# Side-chain swaps in a nanobody against TsaB

The target is TsaB, the type 1 dimerization subunit of the tRNA (adenosine(37)-N6)-threonylcarbamoyltransferase complex, from the Patescibacteria group.

Target sequence: MNTILFIDTTSNEIIKVGLIINGEEHSVEQNLDKKKAQALLPLIEKILKEKKLKLQDISGIQVNPGPGSFTGIRVGLTIANTLAFLLKVPLNGKPVGEMIDPIY

Starting nanobody, numbered sequentially along the chain: EVQLVESGGGLVQPGGSLTLSCAASGFDIEYLIMAWYRQAPGKKRELVAGIIDAEVTNYMDSVKGRFTISRDNAKNSVYLQMNSLRAEDTAVYYCATAIFLGGRQKDVWGQGTLVTVSS

Co-folded model of the target and the binder:
Amino acid sequence: MNTILFIDTTSNEIIKVGLIINGEEHSVEQNLDKKKAQALLPLIEKILKEKKLKLQDISGIQVNPGPGSFTGIRVGLTIANTLAFLLKVPLNGKPVGEMIDPIY
Amino acid sequence: EVQLVESGGGLVQPGGSLTLSCAASGFDIEYLIMAWYRQAPGKKRELVAGIIDAEVTNYMDSVKGRFTISRDNAKNSVYLQMNSLRAEDTAVYYCATAIFLGGRQKDVWGQGTLVTVSS
């Protein structure tokens, strides 16, 4: 089974997270809340749970390195790099362990 | 007002042990991916260990078997147990996470704690 997690935090207005399951995309968006701290992991776990999957079922991660919001790109890349490290999966098709730098 | 504060660094002989602590304030670490980084003088910062929960952790190759990352969400803290320390482990150690705060996306880093391994 091929389950790709994708993360896009390049927008100043929304957080986009999704799964590509055997080539089919399933995504959610969450508005950035100007008053509250928001974490990406609960959103990721929510979409996995909706598909009856766990973090360990992820076979790869894709993250949008930009262009877009400077700070949003850095947060998204930090989360994606760390998550790929933790899950031992490729990030943006790179060999396991290779990190992705931002495009501005 | 969000903050991470590292502690527990110091001078230790090769083969010794230290426990680093990272206390978070202004936000809850529950459900956050937490990591330890280190930076030696003149070198790039490197990812040492990461944790989601007790079942999902990983380490850089050179510290596997020697370092253990853990977290205590009730104390809003993350720990790095460092055993069998070597000279090459000398660095400033940072605790880090990433959050979306107030419509502004933010990497949250502590000020760091110095670990010196010297005979």

All structures and binding effects described here are computed predictions, not laboratory measurements.

## I33->Y

What does I33->Y do to binding? It is predicted to weaken it greatly.

In CDR1, the binder's I33 rests against T82 and L83 on a target helix. With tyrosine there, the nanobody has no reliable placement, perhaps because the ring needs more room than the helix allows. The starting design remains the incumbent, the best design so far.

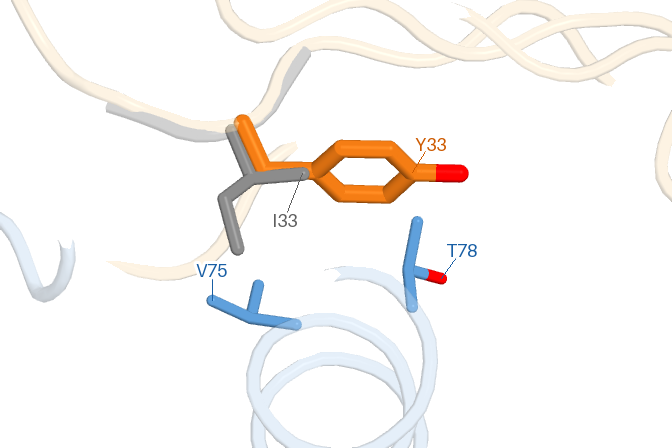
I33->Y near target V75 and T78, with the old binder overlaid on the new pose, the old side chain gray, the new one orange and target residues blue. These views use one predicted model apiece and draw its polar contacts as dashes; the text counts only contacts that most of the models share.

## Y31->N/Y59->F/G103->N

Is Y31->N/Y59->F/G103->N expected to increase affinity? Yes, an increase is expected, and this variant becomes the incumbent.

Binder position 31 keeps its contact with target P42, and position 59, in CDR2, still grazes target F85. In CDR3, N103 gives up glycine's backbone hydrogen bond to target D33 and only brushes N12, K34 and T71. The binder's Q105 also loses its packing against target V75. These contacts do not explain the gain.

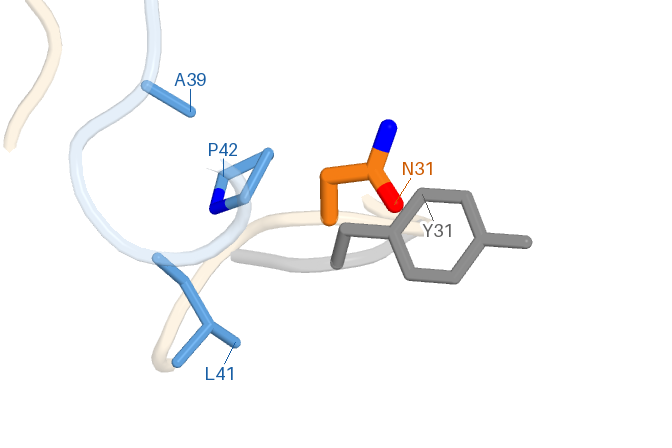
Y31->N beside target A39, L41 and P42.

## N31->Y

Is it true that N31->Y changes the incumbent's binding very little? It is: predicted binding is about the same.

Either side chain lies against target P42. Elsewhere, the binder's Q105 gains contacts with target S11 and V75, and its F100 with target I79, while its I52 loses target L55. Since undoing the swap costs so little, N31 probably does not account for the previous gain alone. The incumbent keeps N31.

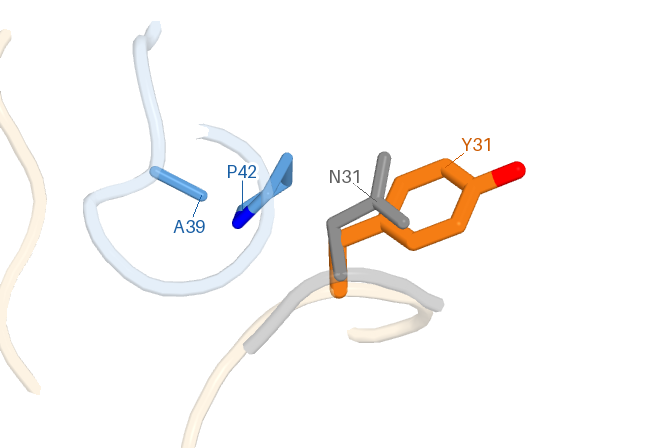
N31->Y beside target A39 and P42.

## N31->Y/E55->S

How does binding respond to N31->Y/E55->S? In the prediction, it is essentially unaltered.

Tyrosine again meets target P42, and the binder's I52 again loses target L55. Binder position 55, in CDR2, makes no lasting contact as glutamate or serine, which may be why removing its charge matters little. Neither swap is kept.

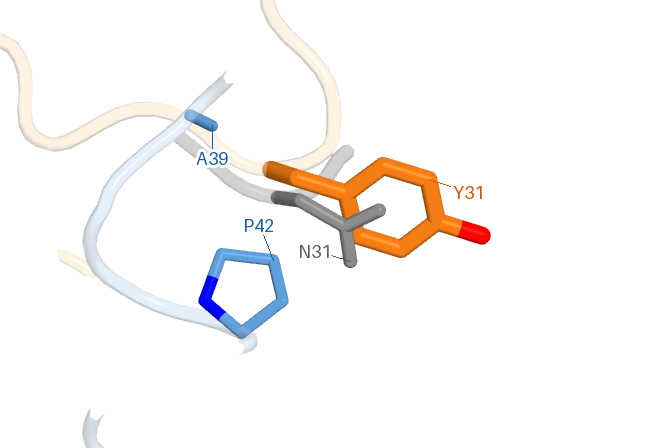
N31->Y with target A39 and P42.

## N58->K/F100->M/G102->D

Should N58->K/F100->M/G102->D raise affinity? No, a large decrease is expected, and the incumbent stands.

The binder's N58 hydrogen-bonds to the backbone of target F85 and lies against F85, L86 and K88. In CDR3, F100 nestles among target T9, I15, L32, Q38, L40 and V75, while the binder's G102 skims target D33 and K34. The variant has no dependable pose. Disturbing two well-connected residues while adding charges could explain that, but the blame cannot be divided.

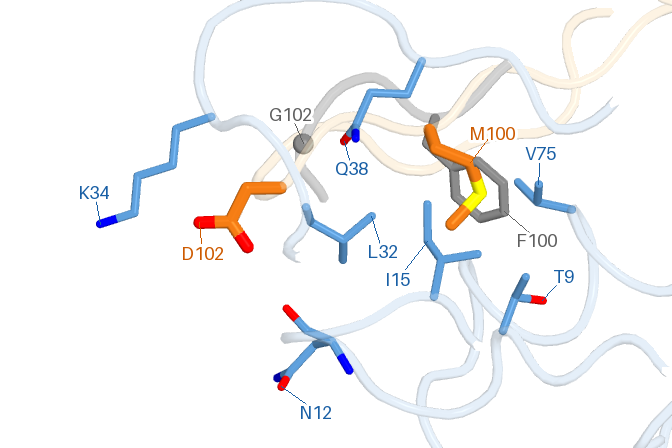
F100->M/G102->D among target T9, I15, L32, K34, Q38 and V75.

## I33->V/F100->S

Does I33->V/F100->S leave binding nearly unchanged? No, predicted binding deteriorates, and both swaps are dropped.

The binder's V33 keeps target T82 and L83 and adds L41. Its S100 keeps the contact and backbone hydrogen bond with target Q38 but loses T9, I15, L32, L40 and V75. A small polar side chain cannot fill that largely hydrophobic pocket, which is the likelier cause, though the swaps are not tested apart.

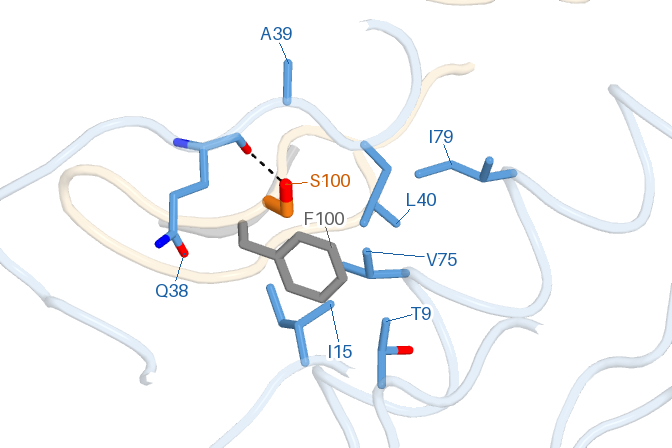
F100->S among target T9, I15, Q38, L40 and V75.

## A98->G

What is the effect of A98->G? It is favourable: modelled binding improves, and G98 joins the incumbent.

In CDR3, alanine's methyl group presses on target V75, T78 and I79, whereas glycine hardly reaches them. The binder's I33 gains target L41, while its L47 and I52 lose target M99 and L55, respectively. Removing the methyl may let the loop settle more comfortably along the helix, so a contact is not necessarily a benefit.

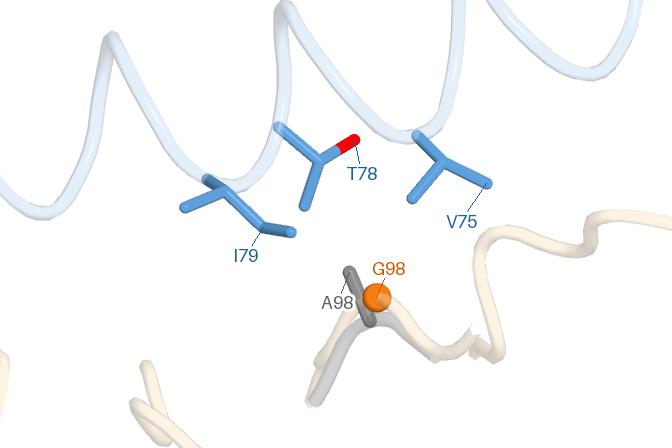
A98->G facing target V75, T78 and I79.

## G50->Y/I52->V

Is tighter binding expected from G50->Y/I52->V? No, weaker binding is expected, so the incumbent stays.

In CDR2, G50 lightly touches target F85 and L86, and the binder's I52 leans on target L41 and L86. Afterwards the nanobody sits differently, with the tyrosine against target L55 and L86 and the valine against L55. The added ring may force that shift, although shortening I52 could contribute.

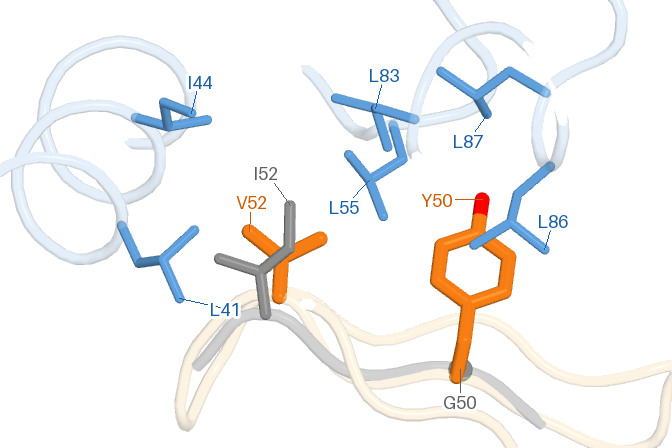
G50->Y/I52->V near target L41, L55 and L86, with the old binder overlaid on the new pose.

## M34->Y/G50->Y/I51->Y

Is it true that M34->Y/G50->Y/I51->Y makes little difference? It is false: computed binding deteriorates sharply.

The original residues only skirt the target, binder M34 at target T82, binder G50 at target F85 and L86, and binder I51 at target L86. With three tyrosines, no convincing complex emerges. Their bulk may crowd the interface or disturb the nanobody's own fold. None is kept.

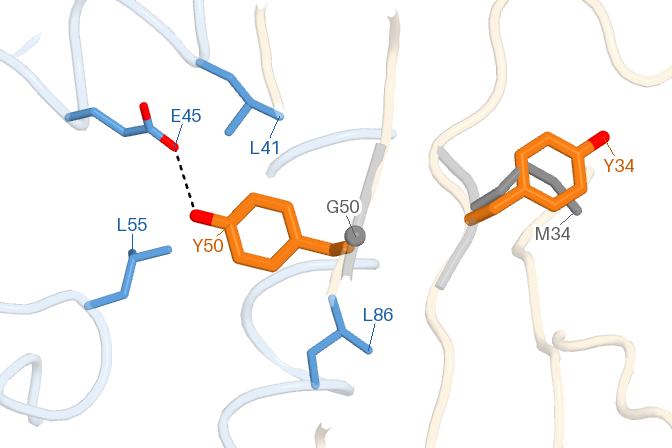
M34->Y/G50->Y near target L41, E45, L55 and L86, with the old binder overlaid on the new pose.

## G98->Y

How does G98->Y affect binding? Unfavourably: predicted binding suffers, and the incumbent retains glycine.

Tyrosine restores close contact with target V75, T78 and I79, and the binder regains target M99 and L55. However, its I33 loses target L41, and its D107 stops packing against target R74. Glycine now outranks both alanine and tyrosine, suggesting that this spot is best left without a side chain.

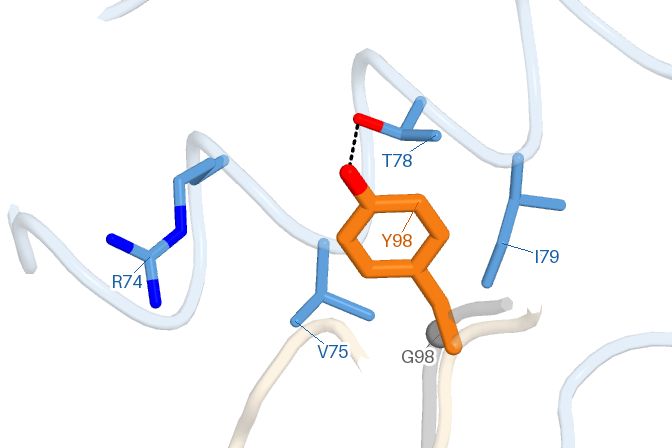
G98->Y facing target R74, V75, T78 and I79.

## V56->I

Should affinity rise with V56->I? No, little change is expected.

In CDR2, valine grazes target Q56, L86 and L87. Isoleucine does the same and just reaches target L55. Its extra carbon probably buries too little surface to matter, and V56 stays.

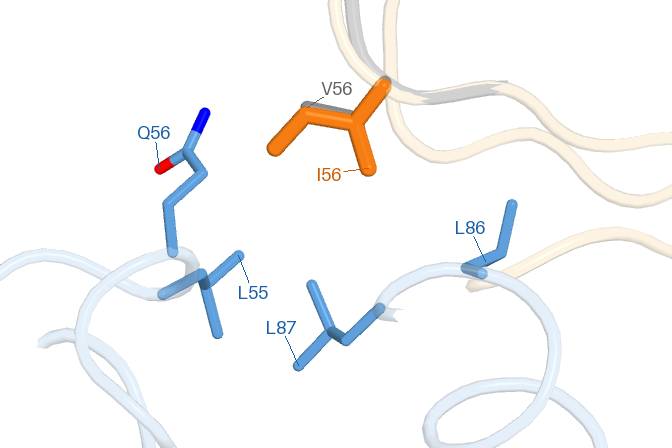
V56->I beside target L55, Q56, L86 and L87.

## N31->D

Does N31->D leave binding much as it is? Yes, the prediction is about level with the incumbent, which is retained.

Aspartate sits against target P42 just as asparagine does. This CDR1 contact seems indifferent to whether the side chain is an amide, an acid or an aromatic ring.

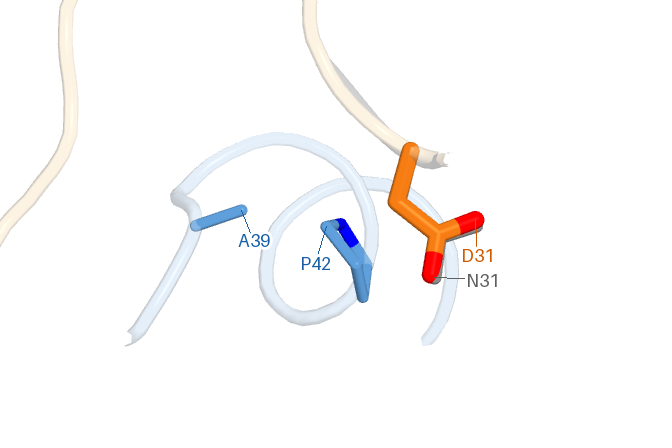
N31->D beside target A39 and P42.

## N31->D/N58->V/F59->L

What becomes of binding with N31->D/N58->V/F59->L? It is predicted to suffer badly, and the incumbent holds.

The variant cannot be placed with confidence. N31->D is neutral alone, so suspicion falls on the CDR2 swaps. Valine's side chain cannot make the hydrogen bond that binder N58 offers the backbone of target F85. The binder's F59 only brushes F85, but its ring might support the loop.

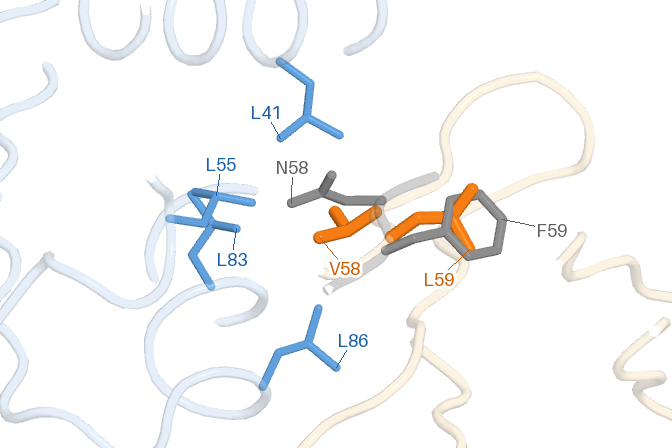
N58->V/F59->L near target L41, L55, L83 and L86, with the old binder overlaid on the new pose.

## T57->W/F59->L

Is T57->W/F59->L expected to strengthen binding? No, a steep drop is expected, and neither swap is kept.

The binder's T57 and F59 make only glancing contact with target L86 and F85, respectively, yet replacing them leaves no trustworthy pose. Those contacts alone do not explain the loss. Both residues flank the binder's N58 and may help position it.

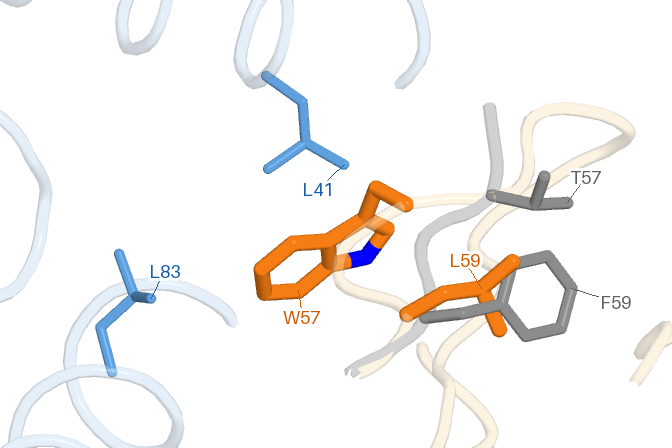
T57->W/F59->L near target L41 and L83, with the old binder overlaid on the new pose.

## N103->G/Q105->A

Is it true that N103->G/Q105->A hardly alters binding? It is false: predicted binding improves, giving a new incumbent.

In CDR3, N103 merely skims target N12 and L32, whereas glycine recovers the backbone hydrogen bond to target D33. The binder's Q105 loosely touches target T71, G72 and V75, whereas alanine fits against T71 and V75. Elsewhere, binder I33, L47 and V56 gain target I79, M99 and L86, respectively, and binder L32 loses target A39. Smaller residues may let the loop lie closer, but the credit belongs to the pair.

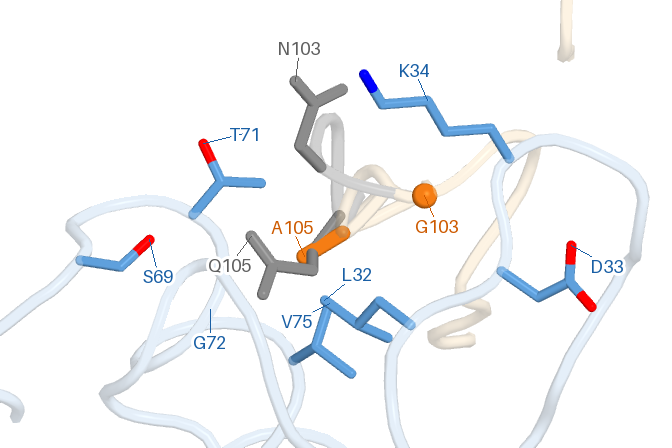
N103->G/Q105->A near target L32, D33, T71, G72 and V75.

## F100->W

What effect does F100->W have? A neutral one: modelled binding is about the same, and F100 stays.

Tryptophan meets the same target residues as phenylalanine, T9, I15, L32, Q38, L40 and V75, and preserves the backbone hydrogen bond with Q38. The pocket apparently accepts either aromatic side chain without rewarding the larger.

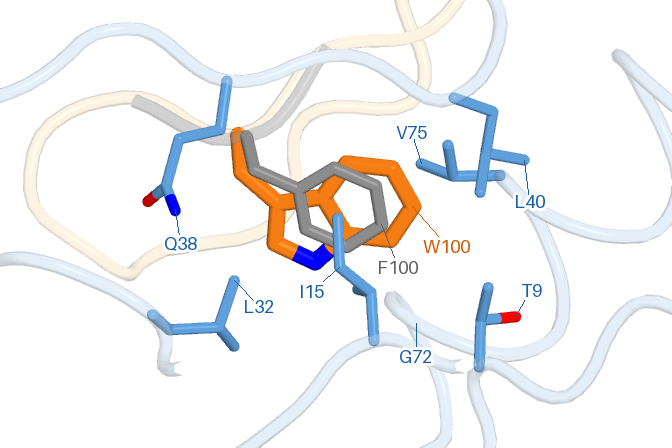
F100->W among target T9, I15, L32, Q38, L40 and V75.

## T97->S

Should T97->S increase affinity? No, no real change is expected.

Both versions of this CDR3 residue make only faint contact with target T78 and I79, so threonine's methyl group seems to contribute little. The incumbent keeps T97.

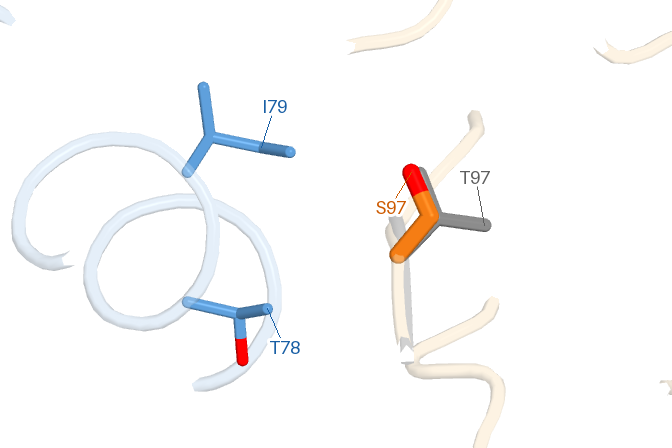
T97->S beside target T78 and I79.

## G102->Q/A105->L

Does binding stay near the incumbent's with G102->Q/A105->L? No, it is predicted to deteriorate severely, and the pair is dropped.

The binder's G102 forms a backbone hydrogen bond with target K36, which glutamine trades for slight touches on D33, K34 and K36. At binder position 105, leucine keeps target V75 but exchanges T71 for T9 and G72. Binder L32 regains target A39, yet binder I33 loses target I79 and binder D107 loses its hydrogen bond to target T78. Bulk at either swapped position may push CDR3 out of alignment.

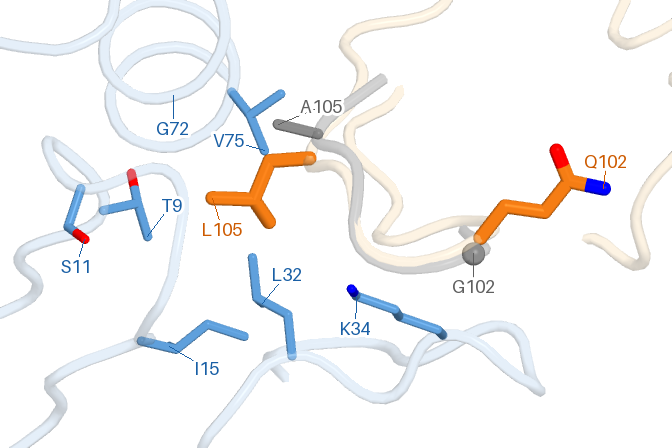
G102->Q/A105->L near target T9, K34, G72 and V75.

## T57->L/F100->K/D107->W

How does binding fare with T57->L/F100->K/D107->W? It suffers heavily in the prediction, leaving the incumbent in place.

The binder's T57 only grazes target L86, but its F100 fills the hydrophobic pocket, and its D107 forms a salt bridge with target R74 and a hydrogen bond to T78. The variant finds no credible pose. Lysine would bring charge into the pocket and tryptophan cannot make the salt bridge, so either could be responsible, and T57->L may contribute.

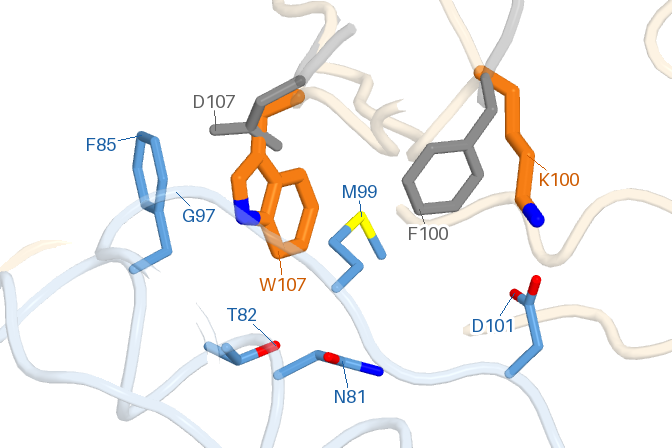
F100->K/D107->W near target N81, T82, F85 and M99, with the old binder overlaid on the new pose.

## What the target wants from a binder

The best design overall carries Y31->N/Y59->F/A98->G/Q105->A, with position 103 back at its original glycine. It is predicted to bind far better than the start, through a confidently modelled interface.

Final sequence: EVQLVESGGGLVQPGGSLTLSCAASGFDIENLIMAWYRQAPGKKRELVAGIIDAEVTNFMDSVKGRFTISRDNAKNSVYLQMNSLRAEDTAVYYCATGIFLGGRAKDVWGQGTLVTVSS

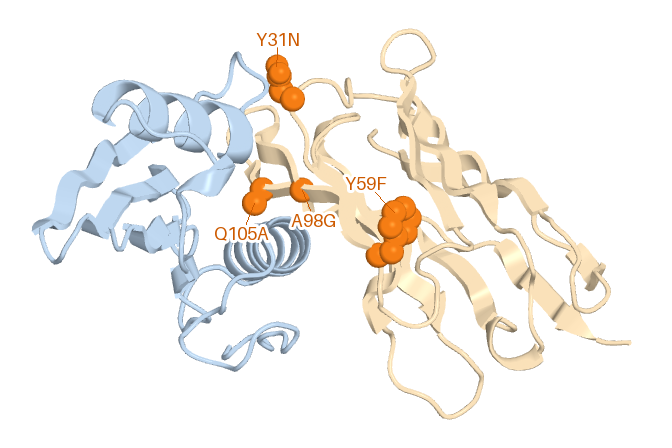
The final complex, with the target pale blue, the binder pale orange and side chains that differ from the start as orange spheres.

In CDR3, the predictions favor phenylalanine or tryptophan at position 100, filling the pocket around target I15, L32, L40 and V75. They favor small residues nearby: glycine at 98 facing the helix, glycines at 102 and 103 bonding to the backbone of target K36 and D33, and alanine at 105. Aspartate at 107 complements target R74 and T78. The evidence for positions 102, 103, 105 and 107 comes only from combined swaps.

Beyond that loop, the favored designs keep an aliphatic residue at binder position 33 against target T82 and L83, isoleucine at 52 against target L41 and L86, and asparagine at 58 bonding to the backbone of target F85. The nanobody's framework residues Y37 and L47 cover target M99. Binder positions 31, 55, 56 and 97 tolerate the swaps tried.

The predictions argue against tyrosine at binder position 33 or 98. They also disfavor combinations that put serine or lysine at 100, replace N58 or D107, place leucine at 59, or add bulk at 50, 57 or 102.